# Designing a nanobody against the toxin HigB-2

A phenylalanine on a helix near the C-terminus was the most distinctive residue of this site on the toxin HigB-2, from Pseudomonadota. Its surroundings mixed leucines, valines and tyrosines with polar and charged side chains.

The target sequence: MKSLFVESIVFEKYRAQYLNDDEYRLFQADLMVNPKQGDVIQGTGGLRKIRVASKGKGKRGGSRVIYYYLDDKTRFYLLTIYSKNEVTDLTADHKKQLKAFLEVWKNEQT

The starting nanobody (VHH): QLQLVESGGGLVQAGGSMRLSCAASGTISGFAMGWHRQAPGKQRELVARIGDGSTYYDDSVKGRFTISRDNTKNTVYLQMNSLKVEDTAVYYCAAGLISPYSPSHMDAYYWGQGTQVTVSS

This is the structural model for those sequences.
Amino acid sequence: MKSLFVESIVFEKYRAQYLNDDEYRLFQADLMVNPKQGDVIQGTGGLRKIRVASKGKGKRGGSRVIYYYLDDKTRFYLLTIYSKNEVTDLTADHKKQLKAFLEVWKNEQT
Amino acid sequence: QLQLVESGGGLVQAGGSMRLSCAASGTISGFAMGWHRQAPGKQRELVARIGDGSTYYDDSVKGRFTISRDNTKNTVYLQMNSLKVEDTAVYYCAAGLISPYSPSHMDAYYWGQGTQVTVSS
């Protein structure tokens, strides 16, 4: 199977803390059915945020995955994963940084 | 792939100063840049990071360390003054993002190999 999902080093290292293998498999399948279901994060060049059920320690509020869907290559770029309890509103500076990172990261993925 | 190479580490007496440099193989504009350190037997910790108009310093280094960047040279610096033995560690340069959900943290996506800083009494 070709690489439908490209994981960032951050996502790869920390994914299991938020989603076990079965939850991750279900999340991947769900994204493949509806790639654009995540909410677009304005000002980031097309990054999306999606809420995902998880069974990690602590409060049930689910995890959030930040991803990009590369429509012309049918590929998902999984940038990071976190819990809702640690989220603050994105600032304009954070959105600029996300946009800049996405541009570099996309160019590294042929 | 963005590659980061640290330099400027070595041996220094307590109370002394040292400047670390981190050269990037490509543009660093748009990235948050950071210095992390790892002392023997401890976890790697964020020391300082610089974004687009913002800085953060760990409480243990505030007033002594200064992070700066030169985007035209794709280089980031850590000026370390009033060094203490407790500052002894391997210092790593990192490139990534200020966490969109915790501004005092950094999501590092690229790492250097590290440079040793040893502060003797």

Residues are numbered sequentially along each chain, not by an antibody scheme, which makes that phenylalanine target F101. In each round, a script made one or more replacements in the best design so far, called the baseline. Every structure and outcome here reflects a computer model's reading of the interface, and none was measured in a lab.

1. The first round combined G30N+D52E+P100A+Y109R across all three CDR loops. The starting design had no reliable placement on the target, so the old residues had no contacts to describe. The variant ranked lower. It could not be placed either, leaving no structural explanation, and the start remained the baseline.

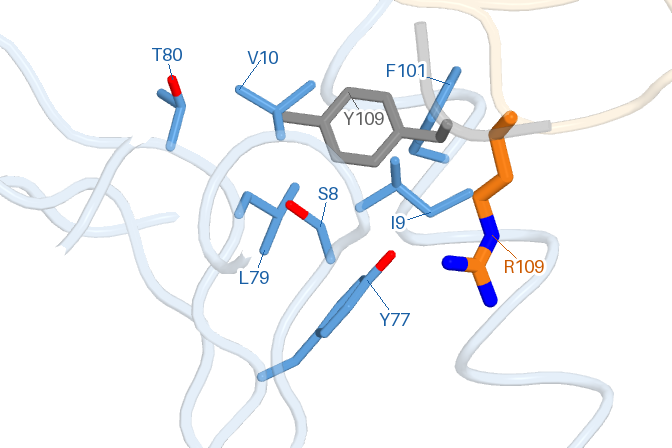
Y109R near target S8, V10, L79 and F101, with the old side chain in gray, the new one in orange and target residues in blue. Each close-up shows one of several predicted models, with close polar atoms joined by dashes; the text counts only contacts that most of the models share.

2. P100L replaced a CDR3 proline whose contacts were likewise unknown. This design ranked higher and became the baseline. The nanobody now took up a definite position, with L100 against target Y82, L90 and H94. Leucine probably suited this largely nonpolar patch, and removing the proline may also have freed the loop's backbone.

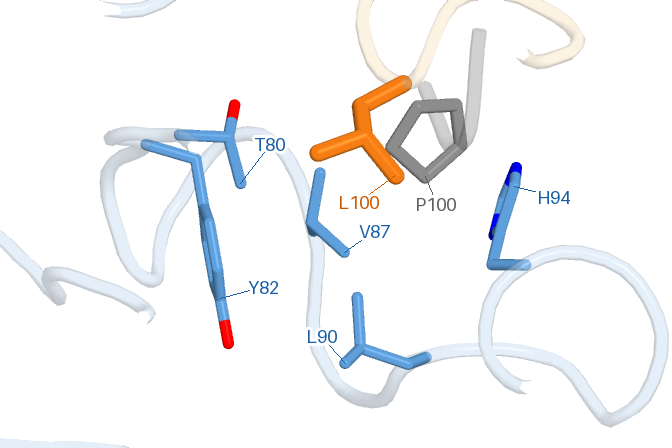
P100L beside target Y82, L90 and H94, with the old binder laid onto the new pose.

3. Next came G30S+D52Y+G96D+A108Y. Binder G30, in CDR1, shared a backbone hydrogen bond with target Q97, while D52, in CDR2, formed a salt bridge with target K96 near the like-charged D93. In CDR3, G96 grazed target Q97, and A108 grazed target I9 and V10. The combination was a far poorer predicted binder. No dependable pose remained, and no single replacement could be blamed.

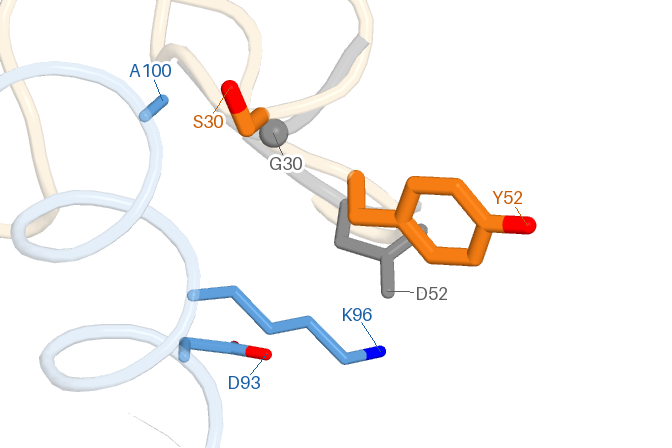
D52Y and G30S near target D93, K96 and A100, with the variant laid onto the earlier design's pose.

4. F31R exchanged a CDR1 ring that rested on target A100, F101 and V104 for arginine. It was expected to reduce affinity sharply. The model could no longer settle on a pose, plausibly because a charged group was a poor match for three nonpolar side chains.

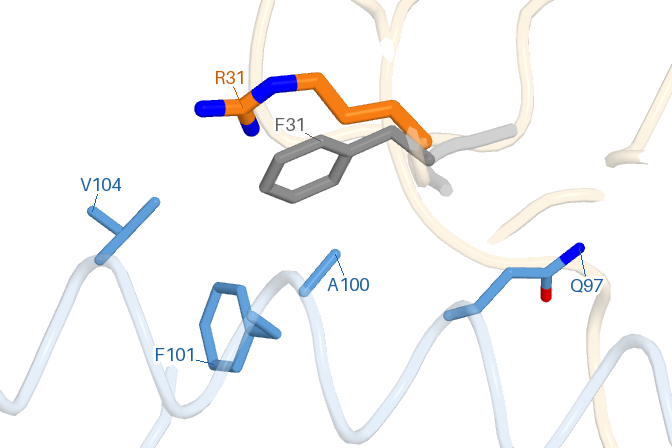
F31R with target Q97, A100, F101 and V104.

5. A95F enlarged a residue at the start of CDR3 that had no consistent target contact. The design ranked worse. F95 only brushed target F101. Elsewhere, binder Y109 gained contact with target L79 and binder Y110 a hydrogen bond to target E108, but hydrogen bonds from binder Q1 to target E108 and binder D107 to target Y14 disappeared. The ring seemed to shift the interface while adding little itself.

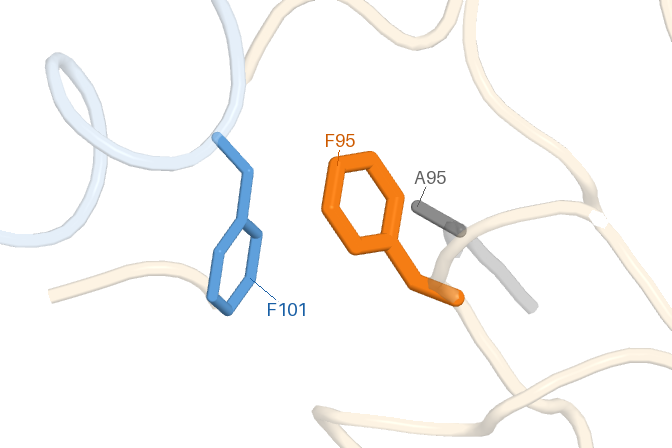
A95F beside target F101.

6. G30L put a branched side chain on the CDR1 glycine whose backbone bonded to target Q97. The replacement was predicted to be strongly deleterious, and the pose became uncertain. There may have been too little room for leucine, or the loop may have needed a shape easier for glycine to adopt.

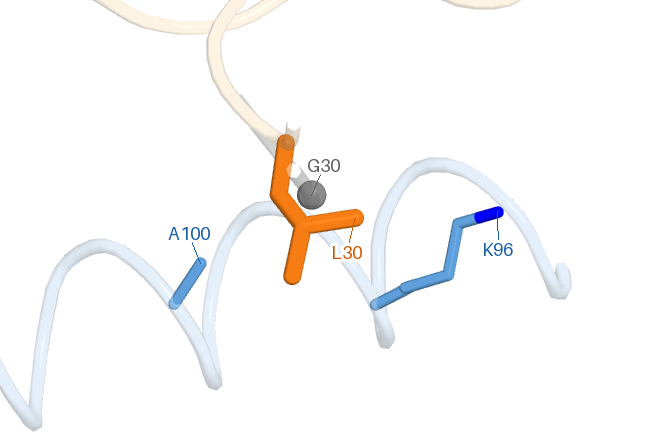
G30L near target K96 and A100.

7. G96N+L97D+Y109S+Y110D fell entirely within CDR3. Binder G96 lightly touched target Q97, and binder L97 lay against it. Both tyrosines contacted target F101, with Y109 also meeting target S8 and V10 and hydrogen bonding to the backbone of L79. The variant ranked far lower and had no trustworthy pose. Stripping away so much nonpolar surface was a likely cause, though the four effects could not be separated.

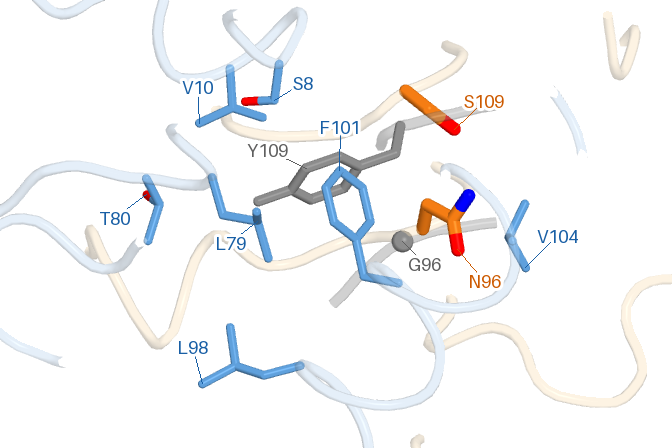
Y109S and G96N among target S8, V10, L79, L98 and F101.

8. A32R lengthened a CDR1 alanine that sat against target Q97. A much poorer predicted binder resulted, with no clear placement. Arginine was perhaps too large, or too costly to bury, where a methyl group had fitted.

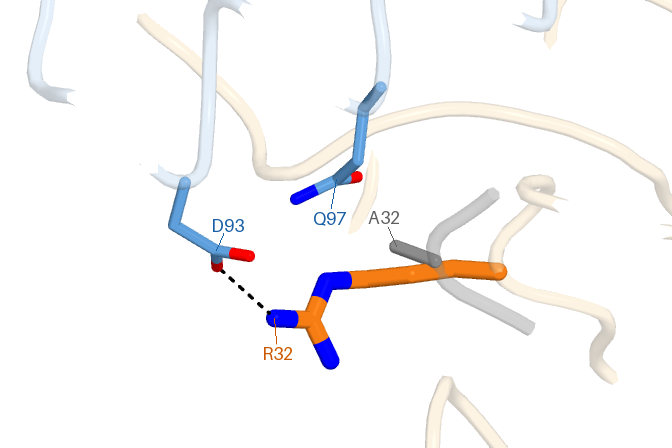
A32R with target D93 and Q97.

9. Y110W enlarged the CDR3 aromatic that leaned on target F101. The change was predicted to be neutral, so the baseline stood. Tryptophan kept that contact. Binder S54 and the backbone of binder D52 gained hydrogen bonds to target D93, while binder Y109 lost its bond to target L79. The larger ring apparently offered no net advantage.

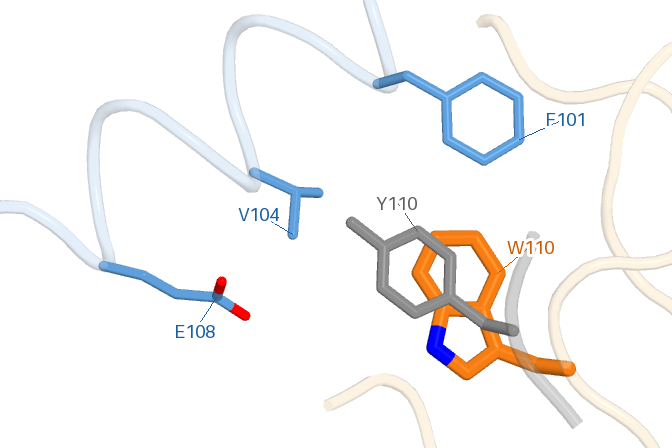
Y110W beside target F101, V104 and E108.

10. Y110V put a small branched residue at the same contact with target F101. It ranked about the same and was not kept. Valine only skimmed the target's ring, which suggested that close packing from this position was dispensable.

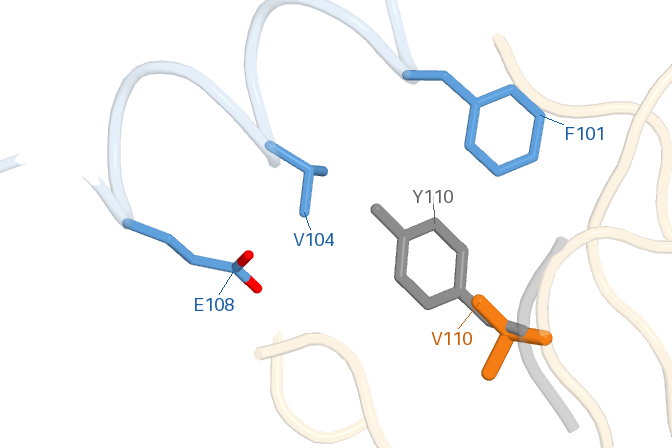
Y110V beside target F101, V104 and E108.

11. F31Y added a hydroxyl to the CDR1 ring lying on target A100, F101 and V104. This was expected to reduce affinity, and the model lost confidence in the pose. The penalty was milder than with arginine, but both results pointed to a patch that disfavored polar groups.

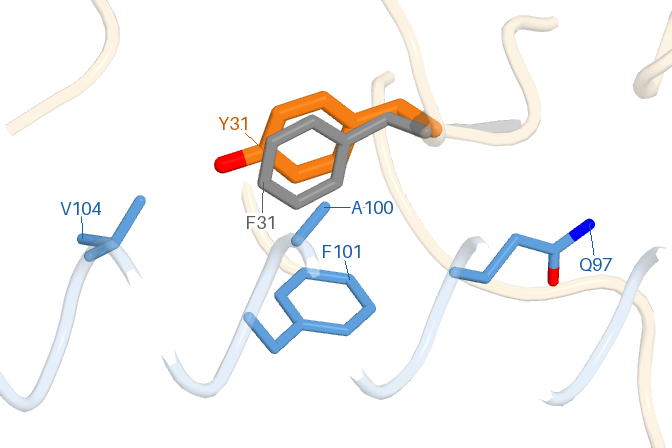
F31Y with target Q97, A100, F101 and V104.

12. A32E+D52Y+D107W+A108V spanned the three loops. Binder A32 had contacted target Q97, and D52 had paired with target K96. In CDR3, D107 had hydrogen bonded to target Y14, and A108 had brushed target I9 and V10. The set ranked far worse, without a usable pose. Added bulk and lost polar contacts were both possible reasons.

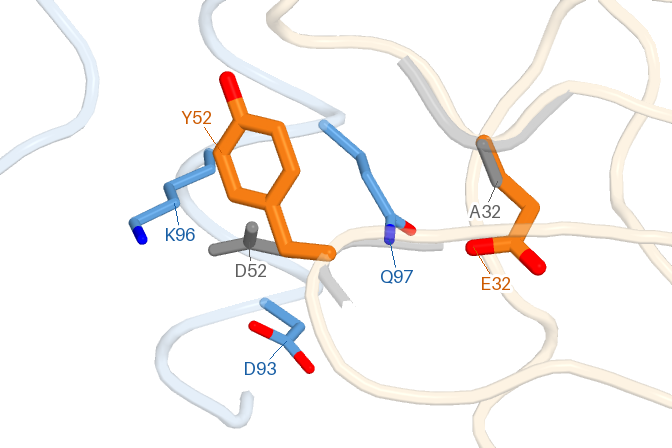
D52Y and A32E near target D93, K96 and Q97, with the variant laid onto the earlier design's pose.

13. G96A added a methyl group to the CDR3 glycine that only just reached target Q97. Predicted affinity fell steeply, and the nanobody could not be placed reliably. So faint a contact did not explain the result, although the loop may have depended on glycine's small size or backbone freedom.

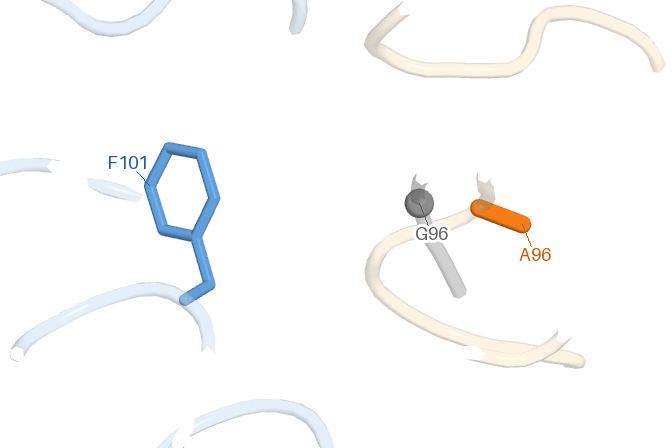
G96A near target F101.

14. Y101R replaced a CDR3 tyrosine that lay among target Y14, Y18, Y82 and E86 and hydrogen bonded to the backbone of target I81. The design ranked far higher and became the baseline. R101 retained the Y14 contact and the I81 bond. Binder L2 gained a backbone hydrogen bond to target E108, while binder D107 lost its bond to target Y14. These contacts alone did not account for the gain, but a positive charge near target E86 may have helped.

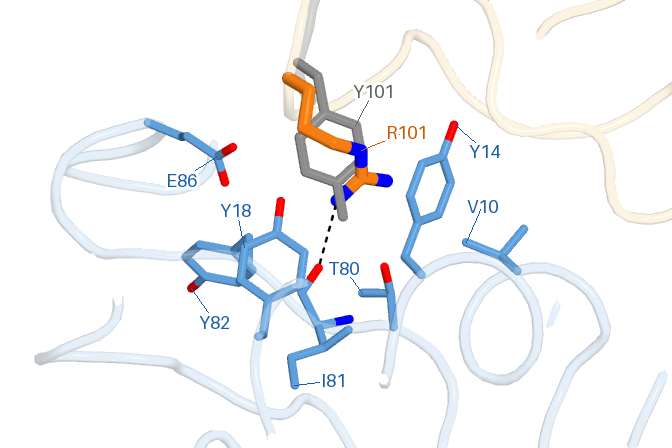
Y101R among target Y14, Y18, I81, Y82 and E86.

15. Y109F removed the hydroxyl from a CDR3 tyrosine that touched target S8, V10 and F101 and bonded to the backbone of target L79. The result was a better predicted binder, and it was carried forward. F109 gave up the hydrogen bond, kept the other contacts and reached target L98. A plain ring probably sat more comfortably in this mostly hydrophobic spot, where a hydroxyl would have to shed its water.

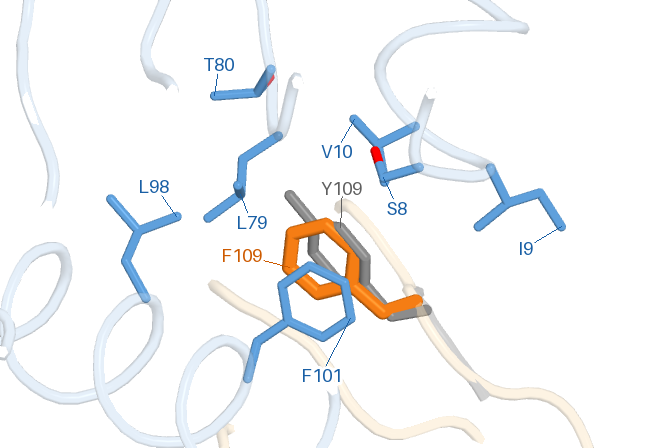
Y109F among target S8, V10, L79, L98 and F101.

16. G30S changed the CDR1 glycine, which by now made glancing contact with target K96, Q97 and A100. The replacement was predicted to be deleterious. S30 settled against target K96, but binder A32 lost contact with target Q97, and binder R101 lost a hydrogen bond it had acquired with target Y18. Binder D52 also came close to target D93, so a small shift may have introduced repulsion between the two acids.

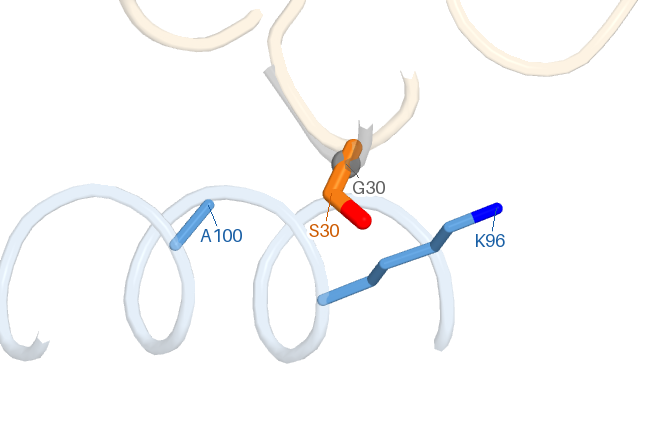
G30S near target K96 and A100.

17. G30S+D52G+L97I+S99N joined that same CDR1 replacement to three others. Binder D52 had held the salt bridge with target K96. In CDR3, L97 had rested on target Q97 and L98, and S99 had grazed target H94. Together they were expected to enhance affinity, and all four entered the baseline. S30 met target K96, G52 brushed target D93 and Q97, I97 added target F101 to leucine's contacts, and N99 hydrogen bonded to target Y14. Binder A95 and D107 gained packing on target F101 and Y14 respectively, while binder L2 and A32 lost their links to target E108 and Q97. Because serine alone had ranked lower, the gain presumably needed its companions, perhaps through better CDR3 packing or removal of the acid near target D93.

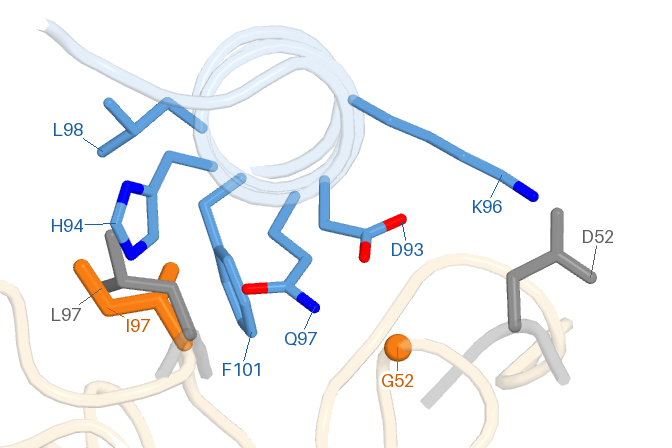
L97I and D52G with target D93, K96, Q97, L98 and F101.

18. S30G+I97L+L100P+F109Y restored four starting residues. Binder S30 had touched target K96, and I97 had touched target Q97, L98 and F101. Binder L100 had covered target Y82, L90 and H94, and F109 target S8, V10, L79 and F101. The design ranked much lower and was dropped. G30 made only light contacts, binder L97 and A95 fell short of target F101, and P100 met target V87 in place of leucine's patch. Y109 regained its bond to the target L79 backbone. Lost hydrophobic packing was the likely cost, consistent with rounds 2 and 15.

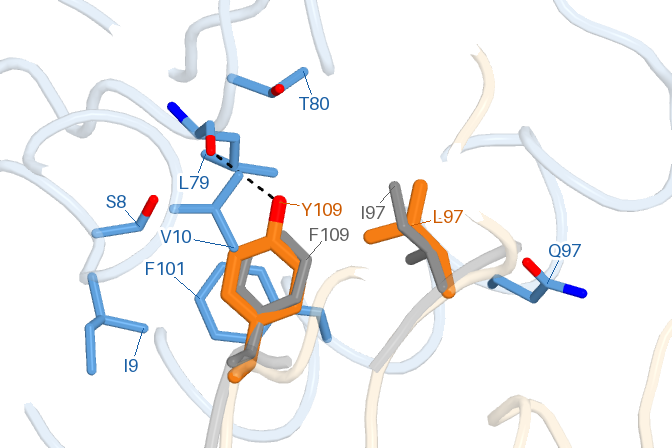
F109Y and I97L with target S8, V10, L79, Q97 and F101.

19. D107F swapped a CDR3 aspartate that lay against target V10 and Y14 and hydrogen bonded to the latter. It was expected to reduce affinity greatly, and no convincing pose emerged. Phenylalanine could not make that bond and may also have been too bulky.

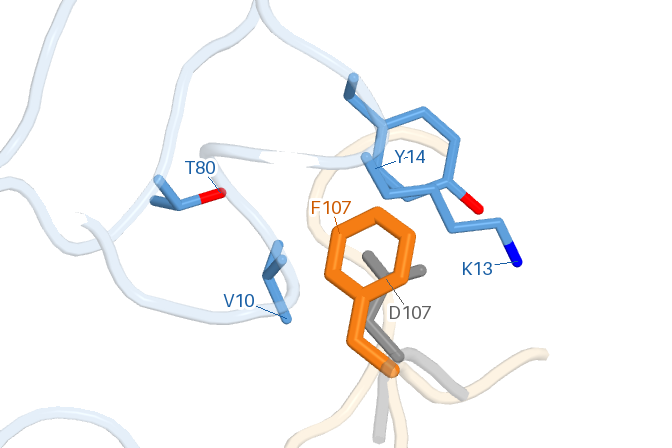
D107F near target V10, K13, Y14 and T80.

The best design overall came from round 17 and carried G30S+D52G+L97I+S99N+P100L+Y101R+Y109F. It ranked far higher than the start, and its interface was predicted with confidence.

Its sequence: QLQLVESGGGLVQAGGSMRLSCAASGTISSFAMGWHRQAPGKQRELVARIGGGSTYYDDSVKGRFTISRDNTKNTVYLQMNSLKVEDTAVYYCAAGIINLRSPSHMDAFYWGQGTQVTVSS

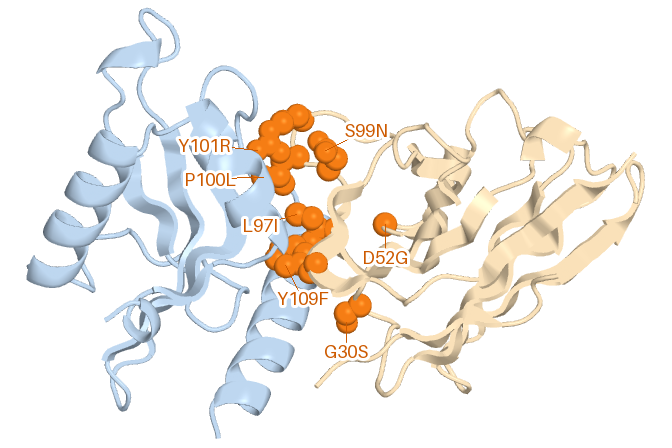
The whole final complex, with the target in pale blue, the binder in pale orange and side chains that differ from the start as orange spheres.

The predictions favored a binder that surrounded target F101 with nonpolar side chains: phenylalanine at binder positions 31 and 109, supported in the final design by I97 and A95. Tyrosine ranked lower at both phenylalanine positions, even where it offered a hydrogen bond. Leucine was favored at binder position 100, covering a second patch at target Y82, L90 and H94.

On the polar side, the model preferred arginine at binder position 101. In the final complex it formed a salt bridge with target E86 and hydrogen bonds to target Y18 and the I81 backbone. Binder N99 and D107 bonded to target Y14, and the backbone of binder I98 to target H94 and Q97. Binder S30, G52, I97 and N99 were favored only as a group, while position 110 accepted tyrosine, tryptophan or valine about equally.

The predictions argued against bulky side chains at binder positions 30, 32 and 95, and against even alanine at 96. They also disfavored a charge or hydroxyl at 31, and a large aromatic in place of the aspartate at 107.